# Side-chain choices in a nanobody against subtilisin inhibitor 1

The target is subtilisin inhibitor 1 from grasses (Poaceae).

Target sequence: MEGSLMREKAGPPAPHHQNQKTSWPEVVGMPATPAVAKIMGDRPDVAVEVLPPGTHLLPGANPLRVRVFINGLGTVAKVPHVG

Starting nanobody, numbered sequentially rather than by an antibody scheme: EVKLVESGGGLVQPGGSLRLSCAASGFLFIVFSIGWYRQTPGKQRDLVADILSSGYINYGDSVKGRFTISRDNTKNTVYLQMNSLKPEDTAVYYCAALQIGGEAKFYWGQGTQVTVSS

Computed backbone of the complex, before any changes:
Amino acid sequence: MEGSLMREKAGPPAPHHQNQKTSWPEVVGMPATPAVAKIMGDRPDVAVEVLPPGTHLLPGANPLRVRVFINGLGTVAKVPHVG
Amino acid sequence: EVKLVESGGGLVQPGGSLRLSCAASGFLFIVFSIGWYRQTPGKQRDLVADILSSGYINYGDSVKGRFTISRDNTKNTVYLQMNSLKPEDTAVYYCAALQIGGEAKFYWGQGTQVTVSS
């Protein structure tokens, strides 16, 4: 990780950065805001979508997307994963 | 265009108080949360407090009971009241907003320095 988690970081060239992380079980139960920050820090190449309860989803998988499902308190309800 | 403008940082003695303000403008219709993060050199930005559009509030563990976040409905301004300040609260404090609706996006202020020192 480059030393900053938040700003408009678009794909830094860190040599140890792994393109392979596809799941974030460690963020379940966290508030959504820091969870999204962690996902973006781990995978700056993905688009994150935060989906509140009742959100209708179109079918299809996307290898550059991570959906974060939240409950009514704004905490992460399901394991986020690429797709 | 979303803008976040912080004010209220400065030098303060241990045990003292400081109030940070974050004036928000240009917001789109879907701001999920707005609040405060802090960063010391060599570390990642940590959540201090945020307030969700629902009114729900989160605090970082190290500031619970000492810091209070609030929102002024008429001024689009979020405040962080920091009481019982300790040297370990020394950091750059950033106002941050998370916008959702389609792709999530963070907006950050430029940061304000808080220094707690005798």

All structures and binding outcomes here are computed predictions, and none has been measured.

## 1. L52R and E103P

Judged against the running best, at this point the starting design, L52R with E103P confers greatly diminished predicted binding. Beforehand, the binder's Leu52 in CDR2 grazes target loop residues Leu73 and Gly74, while its Glu103 in CDR3 rests against target Ala47. The variant cannot be placed reliably, so its new contacts are unknown. A long, charged arginine may fit poorly beside that loop, but the two effects cannot be separated. Neither substitution is kept.

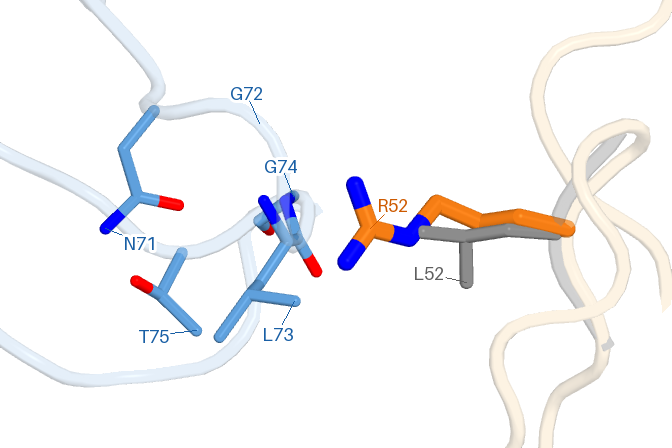
L52R laid onto the earlier pose, with the old side chain gray, the new one orange and target residues Asn71 to Thr75 blue. In every panel, a dashed line is a polar contact in that particular model; the description keeps to bonds found in a majority of the models.

## 2. S33A and E103P

Next to the running best, the S33A and E103P variant is predicted to bind worse. The binder's Ser33, in CDR1, hydrogen-bonds to Thr33 on the target helix, and alanine has no hydroxyl to do so. That loss is a plausible cause, although no dependable pose emerges and position 103 changes too. The starting design stays.

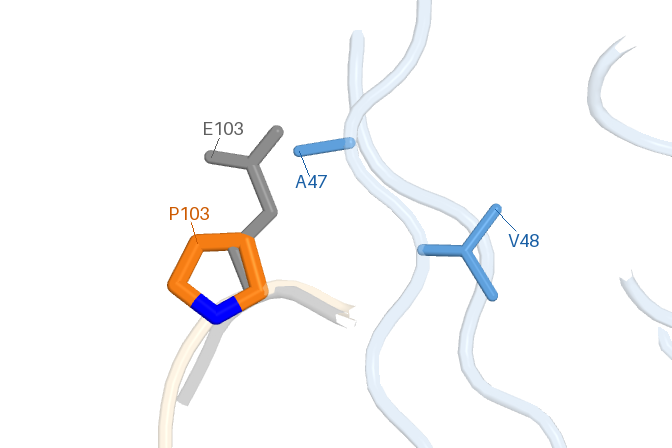
E103P beside target Ala47 and Val48.

## 3. L52T and L98N

For L52T with L98N, the computed verdict is strongly detrimental. Leu98 in the binder's CDR3 lies against Thr33 and Val36 of the target helix. Asparagine is similar in size but polar, and probably a poor partner for their methyl groups. Threonine also shortens the side chain near target Leu73. No trustworthy pose tests either explanation, and the pair is dropped.

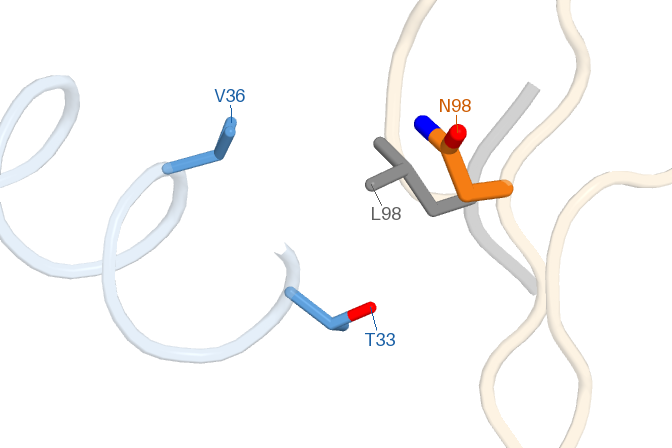
L98N overlaid on the earlier pose, with target Thr33 and Val36.

## 4. Y56F and I100Y

When Y56F and I100Y are applied, binding is expected to weaken sharply. In the running best, Tyr56 of CDR2 leans on target Leu73, and Ile100 of CDR3 meets Val50 on a target strand. One substitution removes a hydroxyl, and the other puts a broad ring into a compact aliphatic contact. Crowding at Val50 is possible, though the variant's placement is uncertain. Both are discarded.

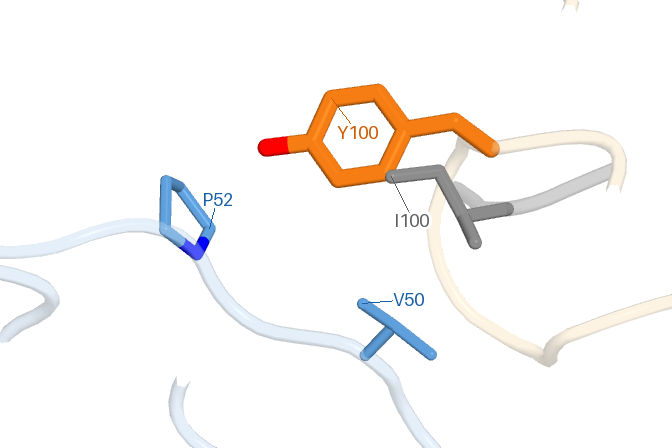
I100Y near target Val50 and Pro52.

## 5. L52F and N58Y

Judged against the running best, L52F with N58Y confers diminished binding in the prediction. Both add aromatic rings to CDR2, where Leu52 skims target Leu73 and Gly74 and Asn58 sits against target Pro31. Rings often stack well on proline, but they need room and a suitable angle, which may be lacking here. No reliable pose results, and the running best is unchanged.

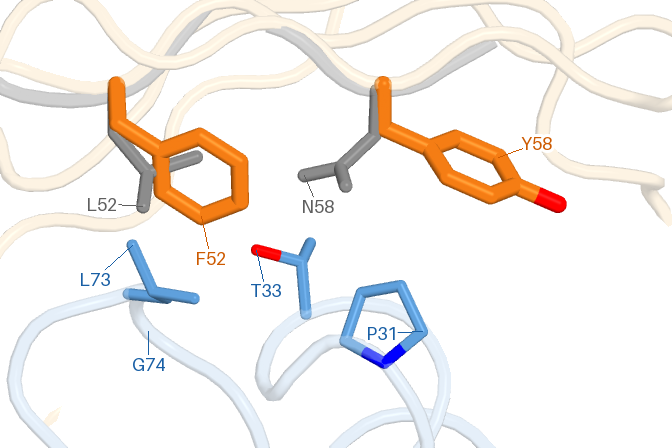
L52F and N58Y laid onto the earlier pose, with target Pro31, Thr33, Leu73 and Gly74.

## 6. I100A and E103W

Next to the running best, the I100A and E103W variant is modelled as binding worse. Alanine probably gives up much of the hydrophobic contact between binder Ile100 and target Val50, while tryptophan puts considerable bulk beside target Ala47. With the new arrangement unresolved, either could be responsible, and neither is retained.

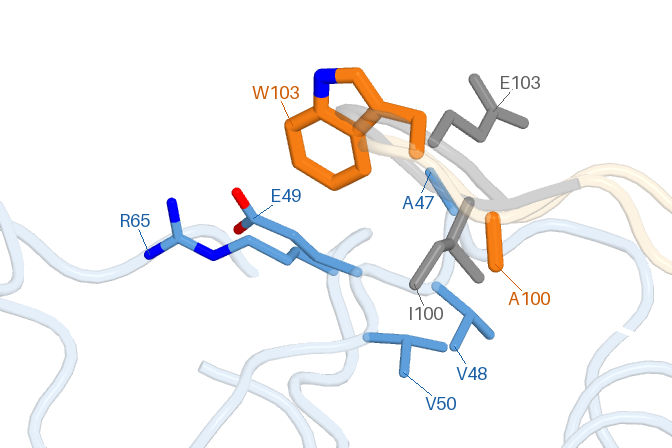
I100A and E103W with target Ala47 to Val50 and Arg65.

## 7. I30G and V31I

For I30G with V31I, the predicted verdict is beneficial. Neither CDR1 position holds a steady contact with the target before or after, so contacts do not explain the gain. Glycine allows backbone angles that isoleucine cannot easily adopt, which might help the loop present its neighbouring Phe32 and Ser33, but the larger Ile31 could matter too. Both substitutions enter the running best.

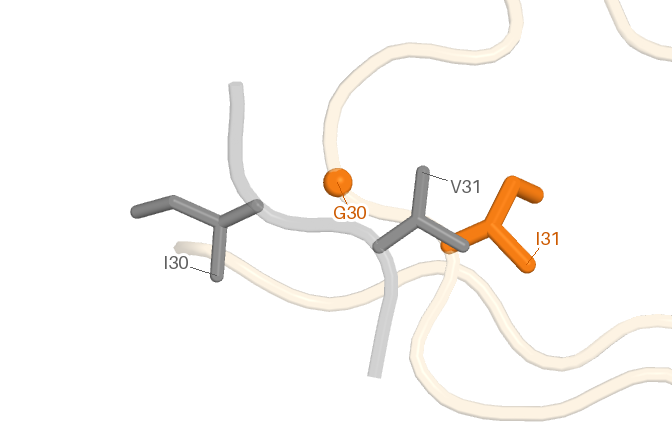
I30G and V31I, with no target residue near enough to be drawn.

## 8. S33P and L98I

With S33P and L98I applied, predicted binding falls steeply. Both binder positions face target Thr33, Ser33 through a hydrogen bond and Leu98 through packing that extends to target Val36. Proline removes the hydroxyl and constrains the backbone, while isoleucine stays hydrophobic but branches closer to the main chain. Together they may spoil the fit to the helix, and no convincing pose is found. The pair is rejected.

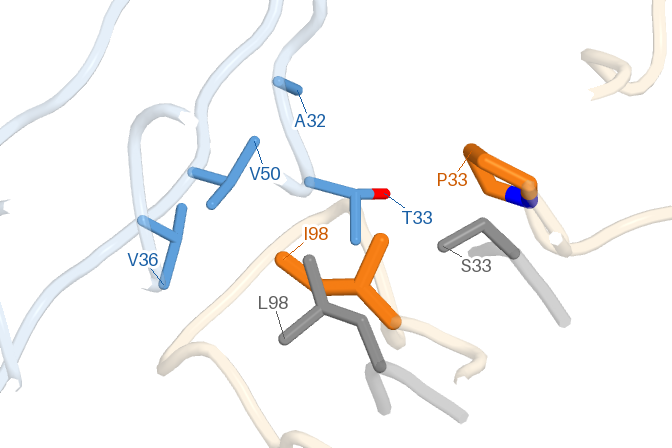
S33P and L98I with target Ala32, Thr33, Val36 and Val50.

## 9. Y56R and E103P

Judged against the running best, Y56R with E103P confers improved predicted binding. Binder Arg56 preserves the packing that tyrosine makes on target Leu73 and adds a hydrogen bond to that residue's backbone. Arginine suits such a site because its aliphatic stem can lie along a leucine while its tip donates to a carbonyl.

Binder Pro103 only brushes target Ala47 and Val48, where glutamate packs against Ala47, and binder Asp50 loses its hydrogen bond to target Thr33. The new bond, a stiffer CDR3, or both may outweigh these losses. Both substitutions are carried forward. E103P also appears in variants 1 and 2, which shows why a losing pair does not condemn each of its members.

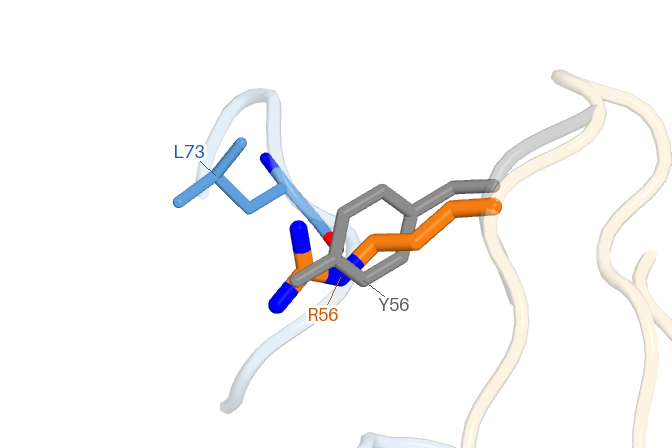
Y56R beside target Leu73.

## 10. F32Q and L98S

Next to the running best, the F32Q and L98S variant is predicted to bind far worse. Phe32 in the binder's CDR1 spans target Ala32 on the helix and Ile70 on a strand, while binder Leu98 covers target Thr33 and Val36. Making both polar presumably removes much of the reward for burying this surface. The variant has no credible placement and is set aside.

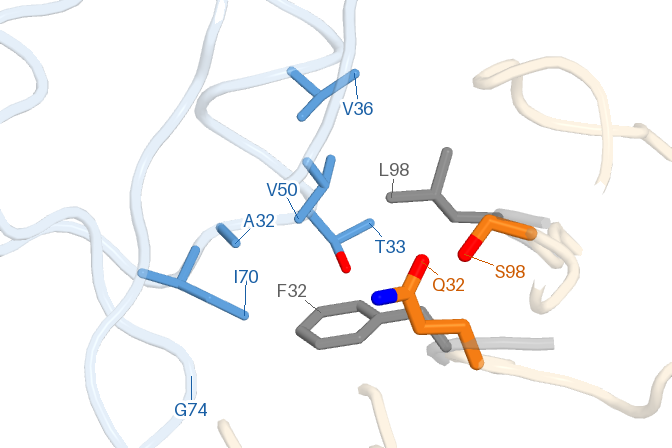
F32Q and L98S overlaid on the earlier pose, with target residues including Ala32, Thr33, Val36 and Ile70.

## 11. L98S and I100W

For L98S with I100W, the modelled verdict is severely detrimental. Serine is probably too small and polar to replace leucine against target Thr33 and Val36, and tryptophan may be too large for isoleucine's place on target Val50. Bulk added at one site need not repay bulk removed at another. The new contacts cannot be assigned, and the running best stands.

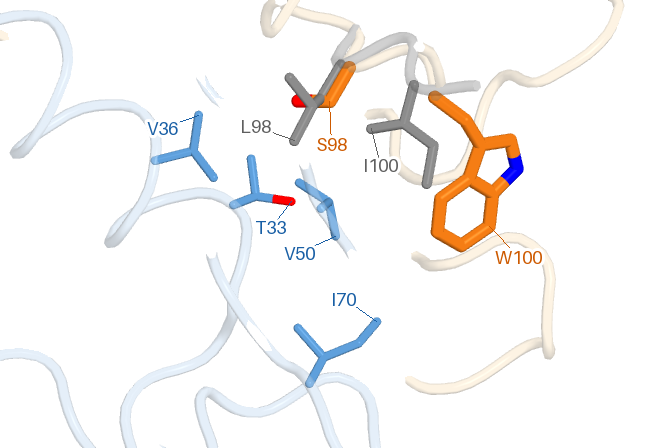
L98S and I100W laid onto the earlier pose, with target Thr33, Val36, Val50 and Ile70.

## 12. L52N and I57T

When L52N and I57T are applied, binding is expected to weaken. In CDR2, Asn52 keeps a faint contact with target Leu73 but loses leucine's light touch on Gly74. Binder position 57 has no steady target contact as either residue. So small a change in contacts explains little, though lower hydrophobicity at the rim or an altered loop shape might contribute. Neither substitution is kept.

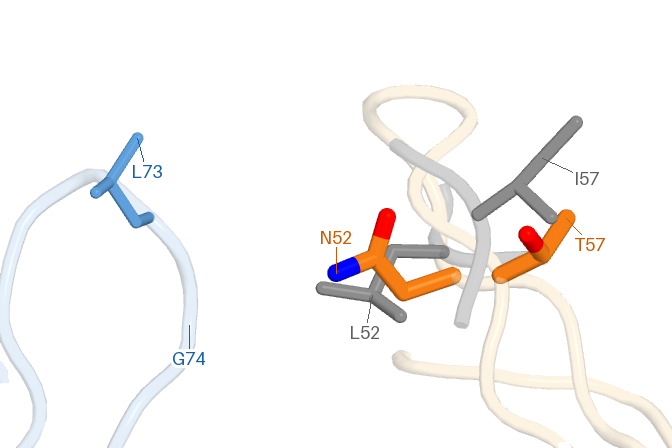
L52N and I57T with target Leu73 and Gly74.

## 13. D50S and I100Y

Judged against the running best, D50S with I100Y confers much poorer computed binding. Asp50 in CDR2 now makes only glancing contact with target Thr33 and Pro34, whereas binder Ile100 sits against target Val50. As in variants 4 and 11, an aromatic residue at position 100 accompanies a large loss and an undetermined pose. This suggests a size limit, although each case includes a second substitution. The pair is dropped.

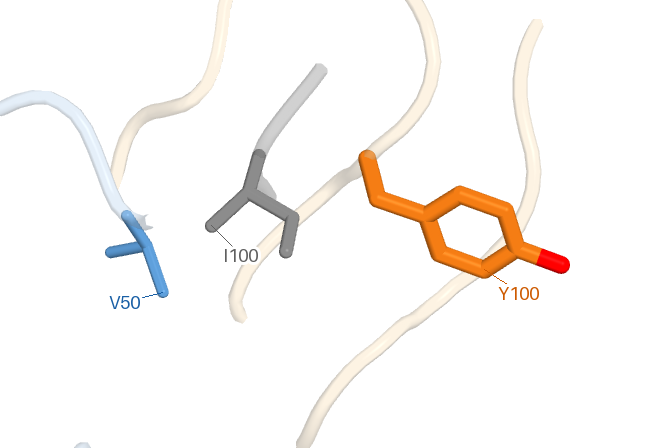
I100Y overlaid on the earlier pose beside target Val50.

## 14. R56Y and P103I

Next to the running best, the R56Y and P103I variant binds worse in the prediction. The restored binder Tyr56 makes no steady contact here, so both the hydrogen bond and the packing at target Leu73 disappear. Binder Ile103 meets target Ala47 more fully than proline does, apparently without making up for losing arginine, proline's rigidity, or both. Arg56 and Pro103 stay.

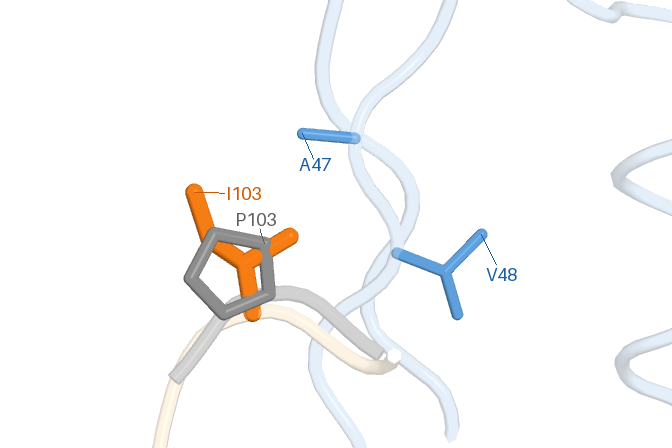
P103I beside target Ala47 and Val48.

## 15. S33N and A104L

For S33N with A104L, the predicted verdict is strongly detrimental. Ala104 in CDR3 nestles against target Val48, and their backbones share a hydrogen bond. Such pairing requires a close approach, which leucine may obstruct. Asparagine can form hydrogen bonds, but its longer reach may not reproduce serine's bond to target Thr33. No reliable pose distinguishes these possibilities, and both substitutions are discarded.

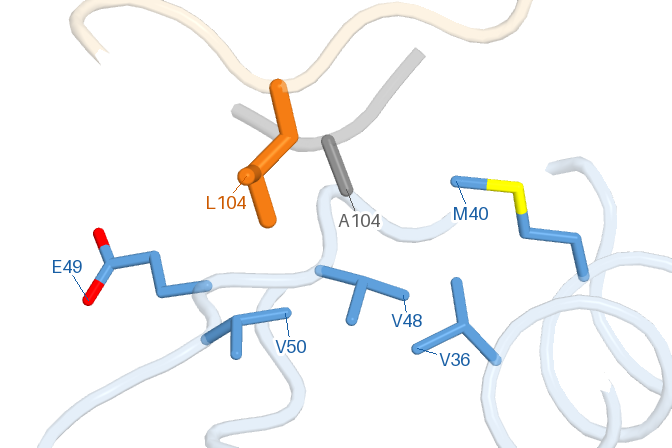
A104L laid onto the earlier pose, with target Val36, Met40 and Val48 to Val50.

## 16. D50F and F106Y

With D50F and F106Y applied, binding is expected to weaken greatly. Phe106 in CDR3 lies across Thr33, Val36, Ala37 and Met40 of the target helix. Tyr106 hydrogen-bonds to the backbone of target Thr33 but packs only against Ala37. Binder Phe50 gains packing on target Pro31, Thr33 and Pro34, yet the pose shifts, and binder Asn58 and Leu98 lose their hold on Pro31 and Thr33, respectively. The new contacts seem a poor exchange for broad hydrophobic coverage, and the pair is rejected.

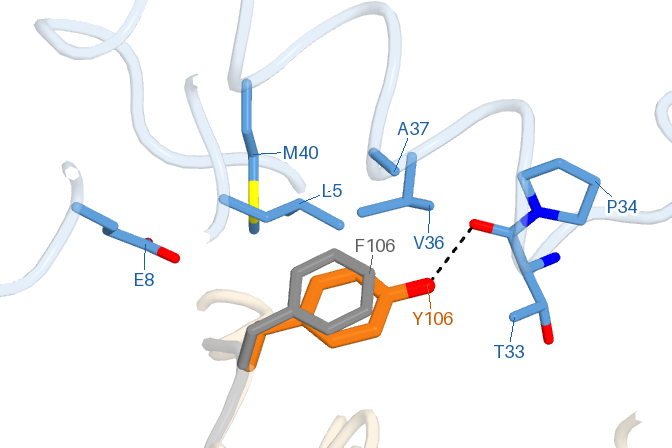
F106Y with the old binder laid onto the new pose, among target residues including Thr33, Val36, Ala37 and Met40.

## 17. S33T and N58F

Judged against the running best, S33T with N58F confers diminished predicted binding. The binder's new threonine keeps the hydrogen bond to target Thr33, and its Phe58 reaches target Thr75 as well as Pro31. Binder Asp50 also regains its bond to target Thr33. These contacts do not account for the loss, although the pose shifts and may fit less well overall. Neither substitution is adopted.

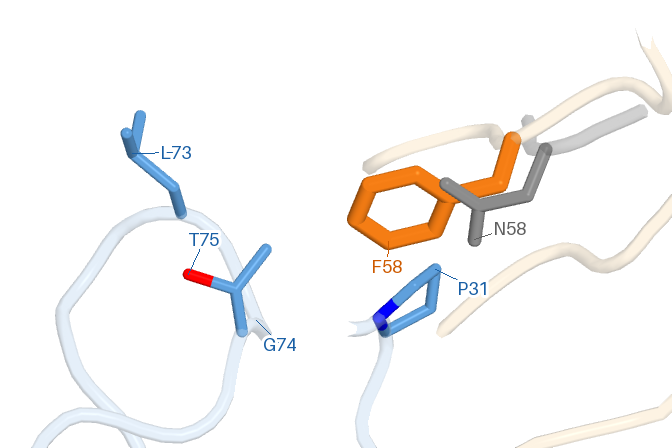
N58F with target Pro31, Leu73, Gly74 and Thr75.

## The final design and what the target favors

The best design overall is variant 9, which carries I30G, V31I, Y56R and E103P. It is predicted to bind far better than the starting design, with moderate confidence in the modelled interface.

Final sequence: EVKLVESGGGLVQPGGSLRLSCAASGFLFGIFSIGWYRQTPGKQRDLVADILSSGRINYGDSVKGRFTISRDNTKNTVYLQMNSLKPEDTAVYYCAALQIGGPAKFYWGQGTQVTVSS

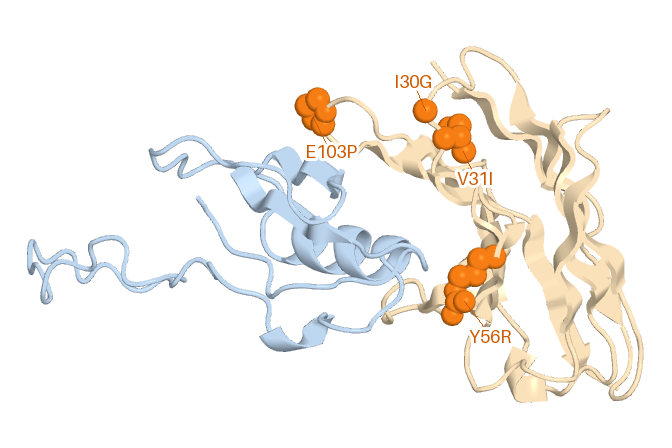
The final complex, with the target pale blue, the binder pale orange and side chains that differ from the start as orange spheres.

Every variant changes two residues, so preferences at single positions remain inferences. The predictions favor hydrophobic cover for the target helix, with binder Phe106 across Thr33, Val36, Ala37 and Met40, binder Leu98 on Thr33 and Val36, and framework Leu47 on Pro34. Binder Phe32 bridges target Ala32 and Ile70. Along the target strand, they favor aliphatic Ile100 against Val50 and a small Ala104 whose backbone pairs with Val48.

The favored polar residues on the binder are Ser33, offering a small hydroxyl to target Thr33, Asn58 against target Pro31, and Arg56, which both packs against target Leu73 and bonds to its backbone. Arg56 is favored together with Pro103, and Gly30 with Ile31 helps without steady target contact.

The predictions argue against polar replacements at binder positions 32 and 98, aromatic rings at 58 and 100, extra bulk at 104 and tyrosine at 106. No variant replacing Ser33, Asp50 or Leu52 improves on the running best. They also disfavor the additions that shift the pose, even when those bring new contacts.